The binder covered a patch of a glutaredoxin domain-containing protein from Fungi incertae sedis where two helices and their neighbouring loops meet. The patch offered a tyrosine, a proline and a phenylalanine close together in sequence, along with a lysine on one loop and an aspartate and a leucine on the second helix.

Target sequence: MPVKKLLLDLIQKNSTMVFSKSYCPFCNTAKKALSQHKYDFKALELDLEPNGDKIQAQLQALTGQTTVPNIFINQKHIGGCDALLKKLSLENV

Starting minibinder, 84 residues: SSFADRLLRLLEREARAYAAEKPVFAEAAAEQVRNIGRELAKARGDRERRERGRELYRKQGDQFRRVLSVTPGAMAELRRLLNQ

Predicted complex (target, then binder):
Amino acid sequence: MPVKKLLLDLIQKNSTMVFSKSYCPFCNTAKKALSQHKYDFKALELDLEPNGDKIQAQLQALTGQTTVPNIFINQKHIGGCDALLKKLSLENV
Amino acid sequence: SSFADRLLRLLEREARAYAAEKPVFAEAAAEQVRNIGRELAKARGDRERRERGRELYRKQGDQFRRVLSVTPGAMAELRRLLNQ
């Protein structure tokens, strides 16, 4: 399955992976927080991808999450922007 | 007043309500309103801006639903405005 393989490859190959939409301000908040805490991350802009709807459906099937940002760190599903900000606040910033 | 004015007033009201419930996202909610205002400004005239607003709702409906989720009836009000 090309979409599922792409999704899993992105999560596996990137220590931090952000599934995003280019117009989403909540996604920008997450990216800024990651950068401020010195995380290297990759973002995939689902609204700009030809198969973005299919990728988002696979994300829902894997995680139960329907929203963006949809964030993975070290292959673990962190959640959305609120979950990320909570995790980062516990890292003493 | 114009369609753009009425839409942006609704969205500003709802962004403030969203921020009151979820203060950590106050800037993100405000940025959504500014982004929509910039998109509407690309169109000239009230009819074209209404068509642009409908297009934005179709393509970015999840963002509208997210911010308007804190006020009962706000989504219905938005849909009425878009369909005038």
């Amino acid at each position: 399955m090309p979409v599922k393989k792409l999704l899993l490859d992105l999560i596996q190959k990137n220590s931090t992976m952000v599934f995003s939409k280019s117009y989403c301000p909540f996604c920008n908040t997450a990216k800024k927080a990651l950068s401020q805490h010195k995380y290297d991350f990759k973002a995939l802009e689902l609204d700009l991808e030809p198969n973005g709807d299919k990728i988002q459906a696979q994300l829902q099937a894997l995680t139960g999450q329907t929203t963006v940002p949809n964030i993975f760190i070290n292959q673990k599903h962190i959640g959305g922007c609120d979950a990320l900000l909570k995790k980062l606040s516990l890292e003493n910033v | 007043s114009s369609f753009a004015d009425r839409l942006l007033r609704l969205l500003e009201r709802e962004a403030r309500a969203y921020a009151a419930e979820k203060p950590v996202f106050a800037e993100a909610a405000a940025e959504q309103v500014r982004n929509i205002g910039r998109e509407l400004a690309k169109a000239r005239g009230d009819r074209e801006r209404r068509e642009r607003g409908r297009e934005l709702y179709r393509k970015q409906g999840d963002q509208f639903r997210r911010v308007l989720s804190v006020t009962p009836g706000a989504m219905a009000e938005l849909r009425r405005l878009l369909n005038q």

On the target, P25, F26, T29, C81, D82, L85 and K86 lay in helices, and K21, Y23, C24, T67, V68 and P69 in loops. The binder met them with three helices and the loop after helix 1. All structures and binding outcomes here were computed predictions, and none was measured experimentally. A script chose the mutations, and each candidate was built on and compared with the best design so far, called the parent. Mutated positions always belong to the binder.

## Candidate 1

D62→Y replaced a helix 3 aspartate that formed a salt bridge with target K21. The candidate came out behind in the prediction. It had no reliable docked position, so its contacts could not be read, but losing the charge pair was a plausible cause.

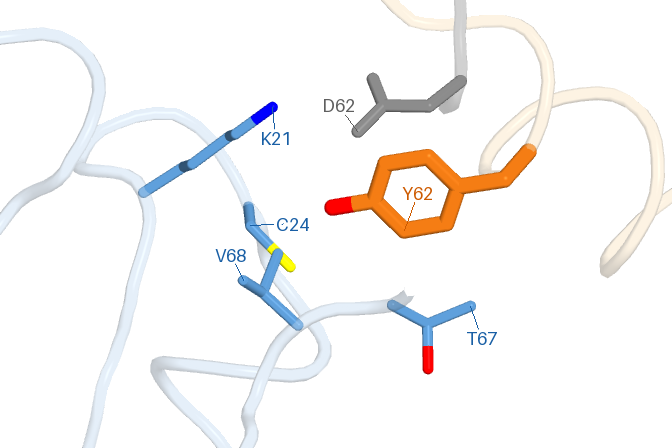
D62→Y, with the old side chain in gray, the new one in orange, and target K21, C24, T67 and V68 in blue. Here and below, any dashes link polar atoms that lie close in one sampled model; a bond that most other predictions lack is treated as absent in the text.

## Candidate 2

On helix 2, N35→F put an aromatic ring where asparagine had only grazed target Y23 and P25. This was predicted to impair binding severely. The binder could no longer be placed with confidence; perhaps this edge of the interface had no room for a large ring, or favored a polar amide.

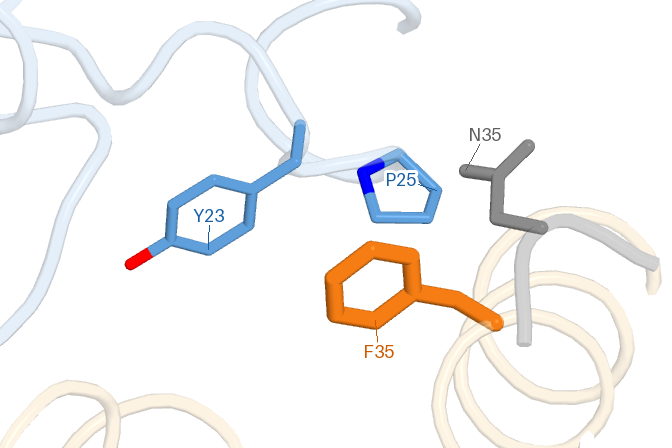
N35→F beside target Y23 and P25.

## Candidate 3

N35→V altered the same lightly engaged position, while R66→V removed a helix 3 arginine that lay against target F26 and hydrogen-bonded to the backbone of target V68. The result was a much poorer predicted binder, with no dependable arrangement on the target. Valine has neither arginine's reach nor its hydrogen-bonding groups, although either mutation could have been responsible.

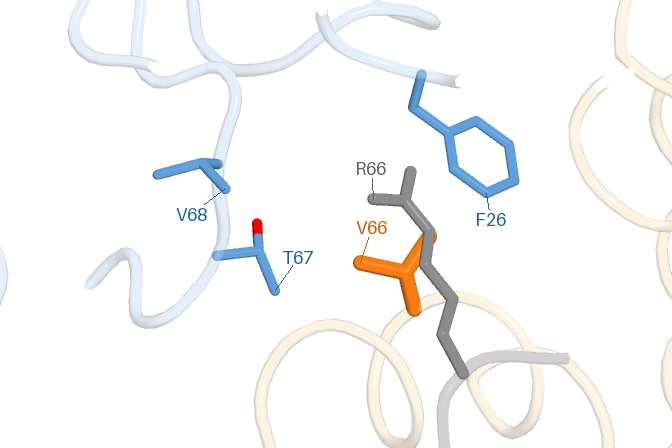
R66→V with target F26, T67 and V68.

## Candidate 4

Q32→W enlarged a helix 2 residue resting on target P25, and D62→Y again removed the partner of target K21. Together they were expected to hurt binding, and the docking was uncertain. Since D62→Y alone had caused a comparable setback, little could be concluded about the tryptophan.

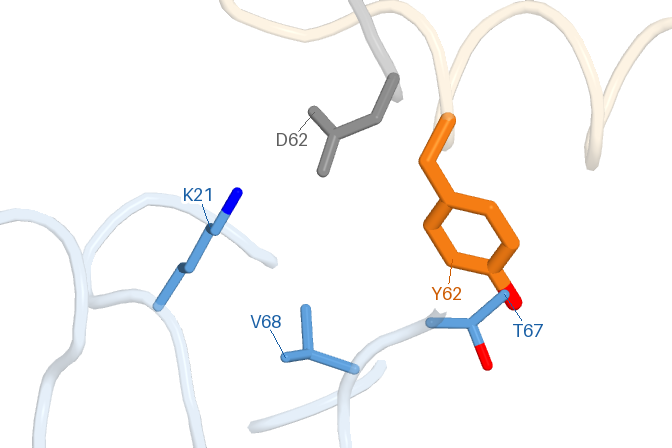
D62→Y near target K21, T67 and V68.

## Candidate 5

E31→F exchanged a helix 2 glutamate that leaned on target P25 for phenylalanine. The mutation was predicted to be very harmful, and no trustworthy complex emerged to explain why. Aromatic rings often stack well on proline, but this position may have needed a slimmer or more polar side chain.

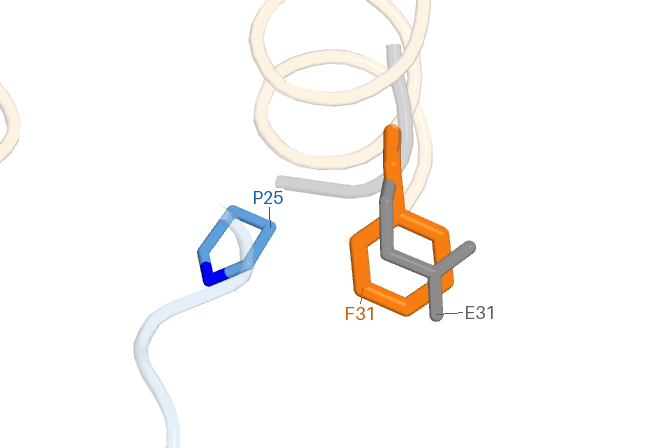
E31→F next to target P25.

## Candidate 6

F25→Q changed the binder loop residue that touched target F26, C81, D82 and L85. With it came E31→M on helix 2, facing target P25, and Q60→S on helix 3, facing target Y23. This candidate fell far behind in the prediction and had no well-defined binding mode. Making a broad nonpolar contact polar was a likely cost, though the three effects could not be separated.

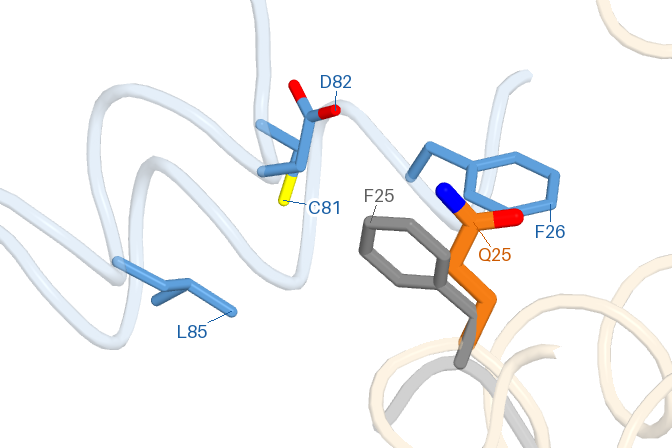
F25→Q, laid onto the parent's pose, with target F26, C81, D82 and L85.

## Candidate 7

V67→I added one carbon to a helix 3 side chain in contact with target F26. It was predicted to improve binding, and the candidate became the parent.

The contacts did not explain the gain: I67 had no consistent partner on the target, and binder Q63 lost its contact with target C24. The larger side chain may have adjusted how the binder's helices sat together.

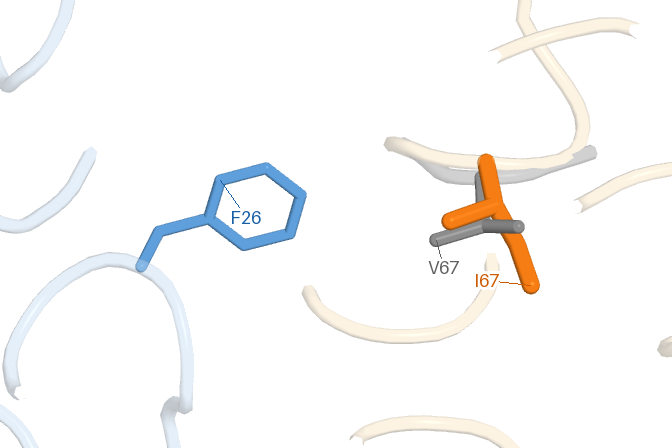
V67→I alongside target F26.

## Candidate 8

In the new parent, Q63 on helix 3 rested against target Y23, and Q63→M gave it a nonpolar side chain of similar length. The mutation was predicted to be harmless but no real help, so it was not kept. M63 reached target Y23, C24 and F26, while binder K22 lost a salt bridge to target D82 and binder F25 parted from target L85. The gains and losses may have cancelled.

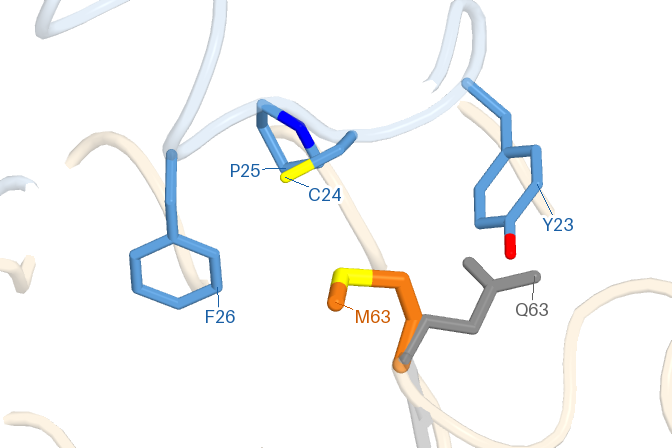
Q63→M among target Y23, C24, P25 and F26.

## Candidate 9

Each helix received a mutation: Y18→F on helix 1, Q32→Y on helix 2 and Q63→W on helix 3. The old residues had touched target F26, P25 and Y23, respectively. The combination was expected to hurt badly, and it left the binder's placement unresolved. Two added rings might have crowded the interface, but the missing Y18 hydroxyl could also have mattered.

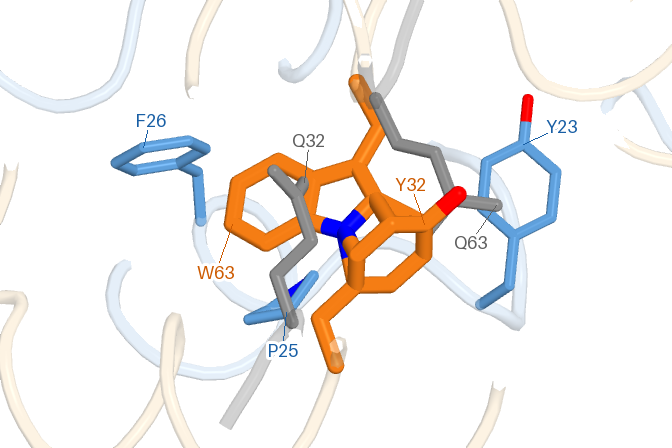
Q63→W and Q32→Y with target Y23, P25 and F26.

## Candidate 10

F25→L trimmed the loop residue lying across target F26, C81, D82 and L85. D62→S shortened the helix 3 aspartate, which in this parent paired with target K21 and both touched and hydrogen-bonded to target Y23. The pair was predicted to impair binding greatly.

L25 kept target F26, C81 and L85, but S62 made no lasting contact, and binder Q63 came away from target Y23. The loss of the interactions around target K21 and Y23 seemed the likelier cause, though neither mutation was tested alone.

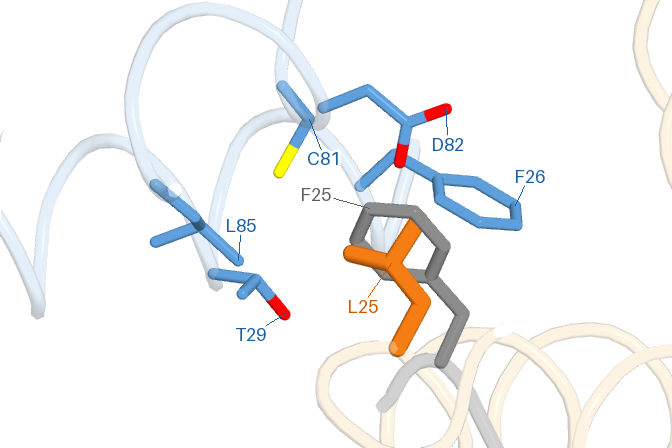
F25→L with target F26, T29, C81, D82 and L85.

## Candidate 11

A29→I on helix 2 and K59→M on helix 3 changed residues that merely brushed target F26 and Y23, respectively. Q63→N shortened a firmer contact with target Y23. The candidate came out far behind in the prediction, without a credible docked structure. Isoleucine may have overfilled a space suited to alanine, or asparagine may have fallen short of its partner.

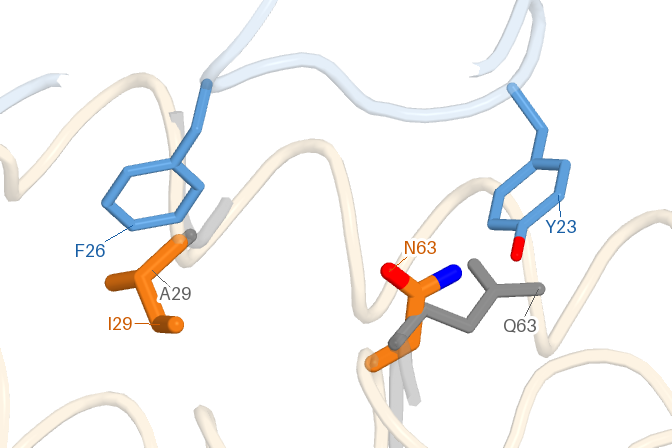
Q63→N and A29→I near target Y23 and F26.

## Candidate 12

N35→G removed the helix 2 side chain that skimmed target Y23 and P25, and D62→P replaced the helix 3 partner of target K21 and Y23. This made a far poorer predicted binder whose position on the target was unclear. Glycine and proline both tend to destabilize helices, so the fold may have suffered on top of the lost salt bridge.

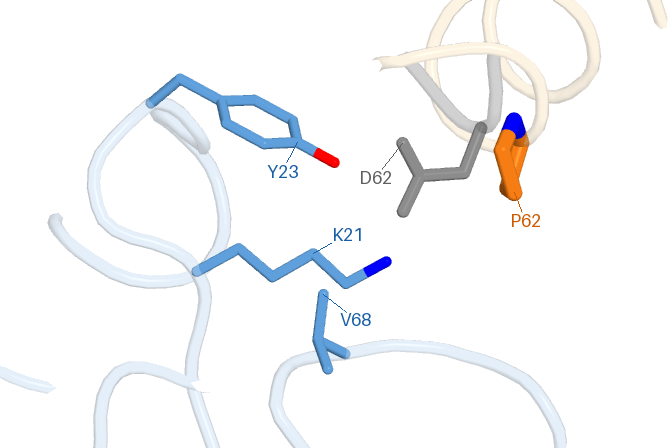
D62→P, superimposed on the parent's pose, with target K21, Y23 and V68.

## Candidate 13

Y18→M replaced the helix 1 ring against target F26. On helix 2, A28→M enlarged a residue touching target P25 and F26, and Q32→N shortened one touching target P25. The set was predicted to be strongly harmful and yielded no reliable complex. An alanine already in contact leaves little spare room, so crowding by M28 was one possible explanation.

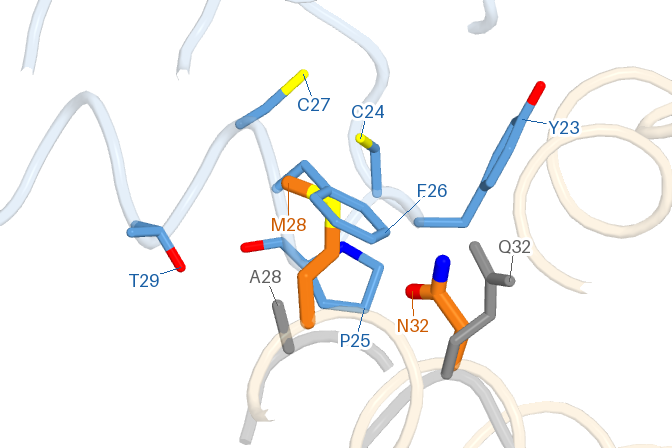
A28→M and Q32→N, laid onto the parent's pose, with target Y23, C24, P25, F26, C27 and T29.

## Candidate 14

F25→L returned at the loop position covering target F26, C81, D82 and L85, this time with Q32→F at a helix 2 contact with target P25. The candidate came out ahead in the prediction, and both mutations joined I67 in the parent.

L25 touched target F26, C81 and D82, whereas F32 only grazed target P25. Binder V24 gained a contact with target D82, and binder Q63 regained target C24, suggesting a small resettling of the interface. Neither mutation could be credited alone, but the result strengthened the suspicion that D62→S had been the problem in candidate 10.

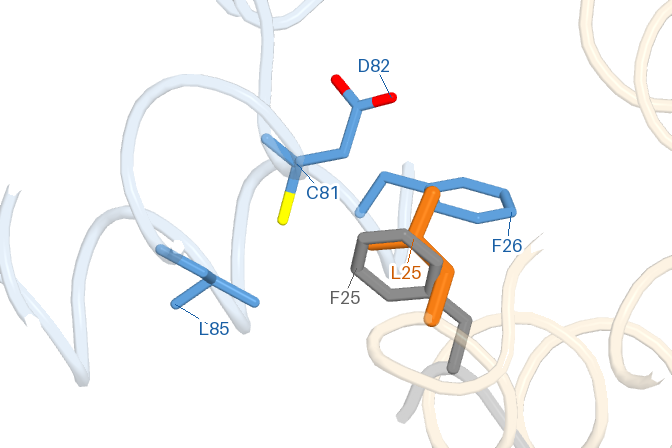
F25→L beside target F26, C81, D82 and L85.

## Candidate 15

Y18→D put a charge where helix 1 met target F26, and D62→Y replaced the aspartate engaging target K21 and Y23. The two were expected to hurt a great deal, and no convincing placement was found. D62→Y had already been unfavorable in the starting design, and a carboxylate against a nonpolar ring probably added to the cost.

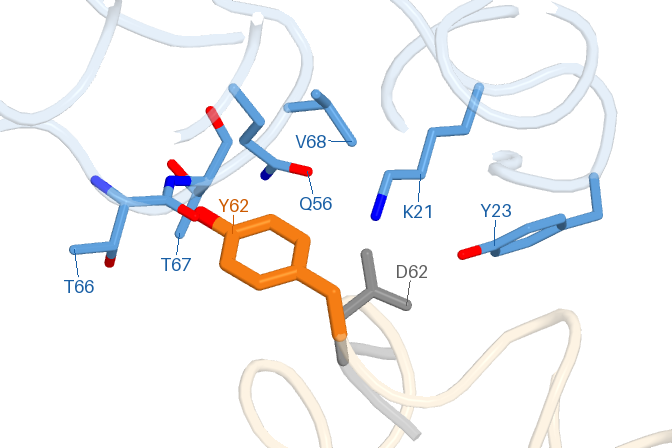
D62→Y, overlaid on the parent's pose, with target K21, Y23, Q56, T66, T67 and V68.

## Candidate 16

Q60→M swapped an amide for a thioether on helix 3, where glutamine lay against target Y23. The candidate was a poorer predicted binder than its parent. M60 still touched that tyrosine, so the contacts offered no explanation; a polar side chain may simply have suited the surroundings better.

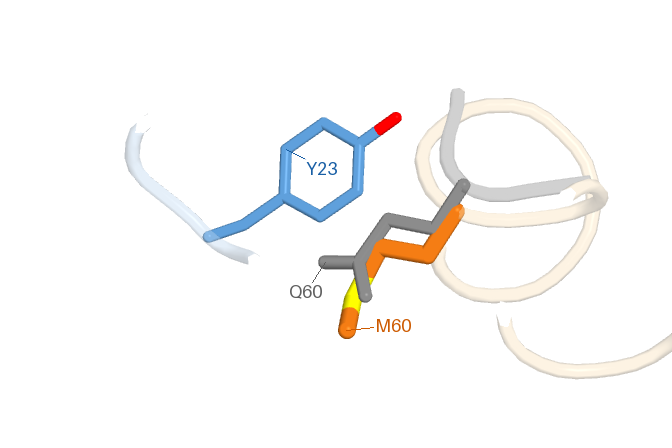
Q60→M next to target Y23.

## Candidate 17

V24→I enlarged a loop residue touching target D82 and L85, and E31→Q neutralized the helix 2 glutamate on target P25. R44→K changed a loop residue with no persistent target contact. These mutations were predicted to be helpful as a group, and all were carried forward.

I24 and Q31 kept their predecessors' partners, K44 stayed out of the interface, and binder A28 lost its contact with target P25. None of this accounted for the gain. A closer fit to target L85 or the removal of a charge beside target P25 might have contributed.

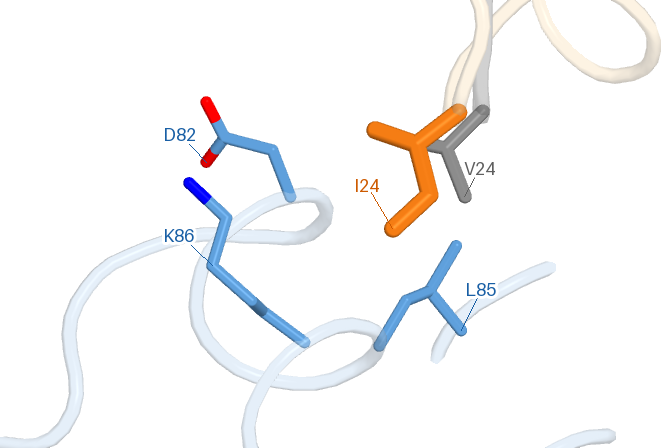
V24→I with target D82, L85 and K86.

## Candidate 18

I24→E placed an acid at the loop position touching target D82 and L85. L25→F restored the ring facing target F26, C81 and D82, and I67→V reverted the helix 3 residue, which by now touched target F26. In the prediction, this candidate finished far behind.

Binder F25 added target T29 and L85, and V67 kept target F26. Binder K22 paired with target D82 and binder A28 regained target P25, although binder D62 no longer lay against target Y23. E24 still touched target L85 but sat close to the like charge of target D82. That repulsion, perhaps together with the two reversions, plausibly outweighed the added contacts.

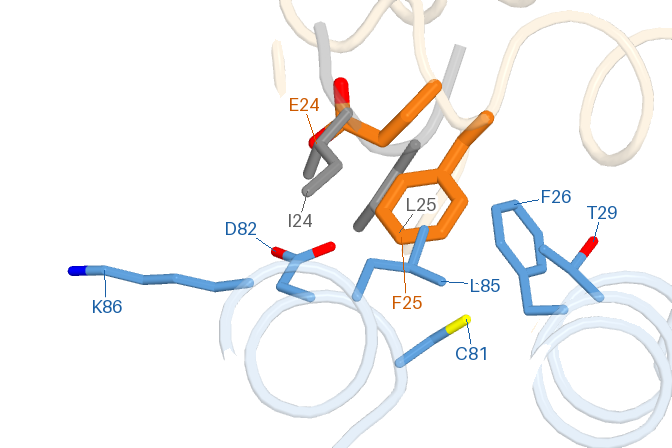
L25→F and I24→E among target F26, T29, C81, D82, L85 and K86.

## Candidate 19

F32→Y added a hydroxyl to the helix 2 ring that brushed target P25, and Q63→N shortened the helix 3 residue touching target Y23 and C24. The pair was predicted to impair binding and was not kept. Y32 made fuller contact with target P25, while N63 held target Y23 but lost C24. Shorter reach at 63 or an awkwardly placed hydroxyl at 32 could each have been the cause.

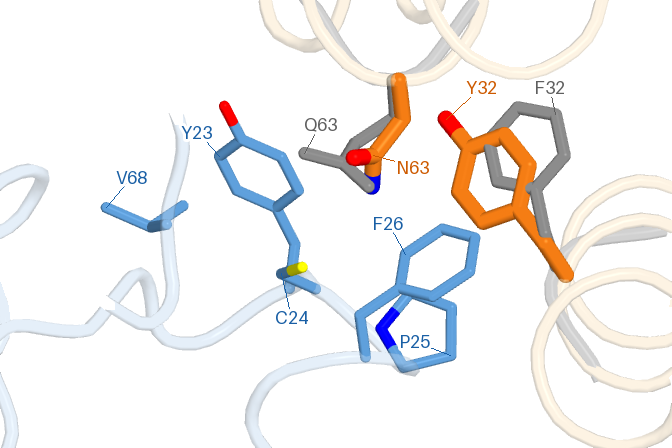
Q63→N and F32→Y with target Y23, C24, P25, F26 and V68.

## The final design

Candidate 17 was the best overall, a far better predicted binder than the starting design, with a confidently modelled interface. It carried V24→I, F25→L, E31→Q, Q32→F, R44→K and V67→I.

Final sequence: SSFADRLLRLLEREARAYAAEKPILAEAAAQFVRNIGRELAKAKGDRERRERGRELYRKQGDQFRRILSVTPGAMAELRRLLNQ

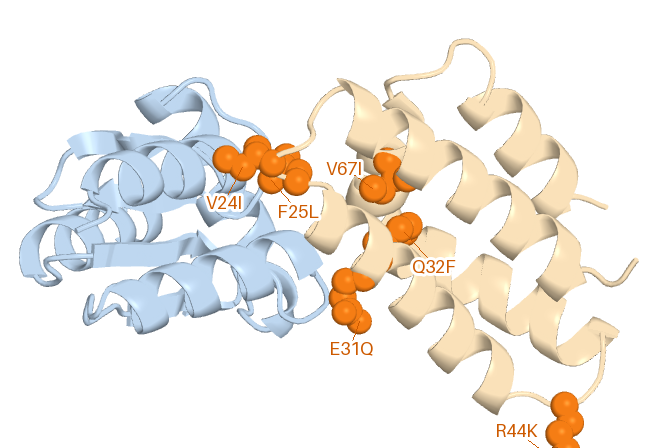
The whole final complex, with the target in pale blue, the binder in pale orange and the side chains that differ from the start as orange spheres.

## What the predictions favored

The predictions favored a largely nonpolar enclosure for target F26, built from binder Y18, L25, a small A28 and I67. The long binder R66 completed it and also hydrogen-bonded to the backbone of target V68. In the binder loop, aliphatic I24 and L25 together covered target C81, D82 and L85. Near target P25, the best design used a neutral amide at 31 and a lightly touching phenylalanine at 32. Of the retained mutations, only V67→I was tested alone.

Around target K21 and Y23, polar side chains were favored. Every candidate that replaced binder D62 fell behind in the prediction, which argued for an acid there. Glutamine did better than methionine at 60, while at 63 the two were about equal.

The changes to avoid were phenylalanine at binder 31 or 35 and loss of the acid at 62. Combined mutations also argued, less firmly, against an acid at 24 beside target D82, extra bulk at 28 or 29, shorter side chains at 63 or 66, and glycine or proline within the helices. Additional contacts did not in themselves make a better predicted binder; the gains came from mostly conservative changes that left the interactions with target K21 and V68 in place.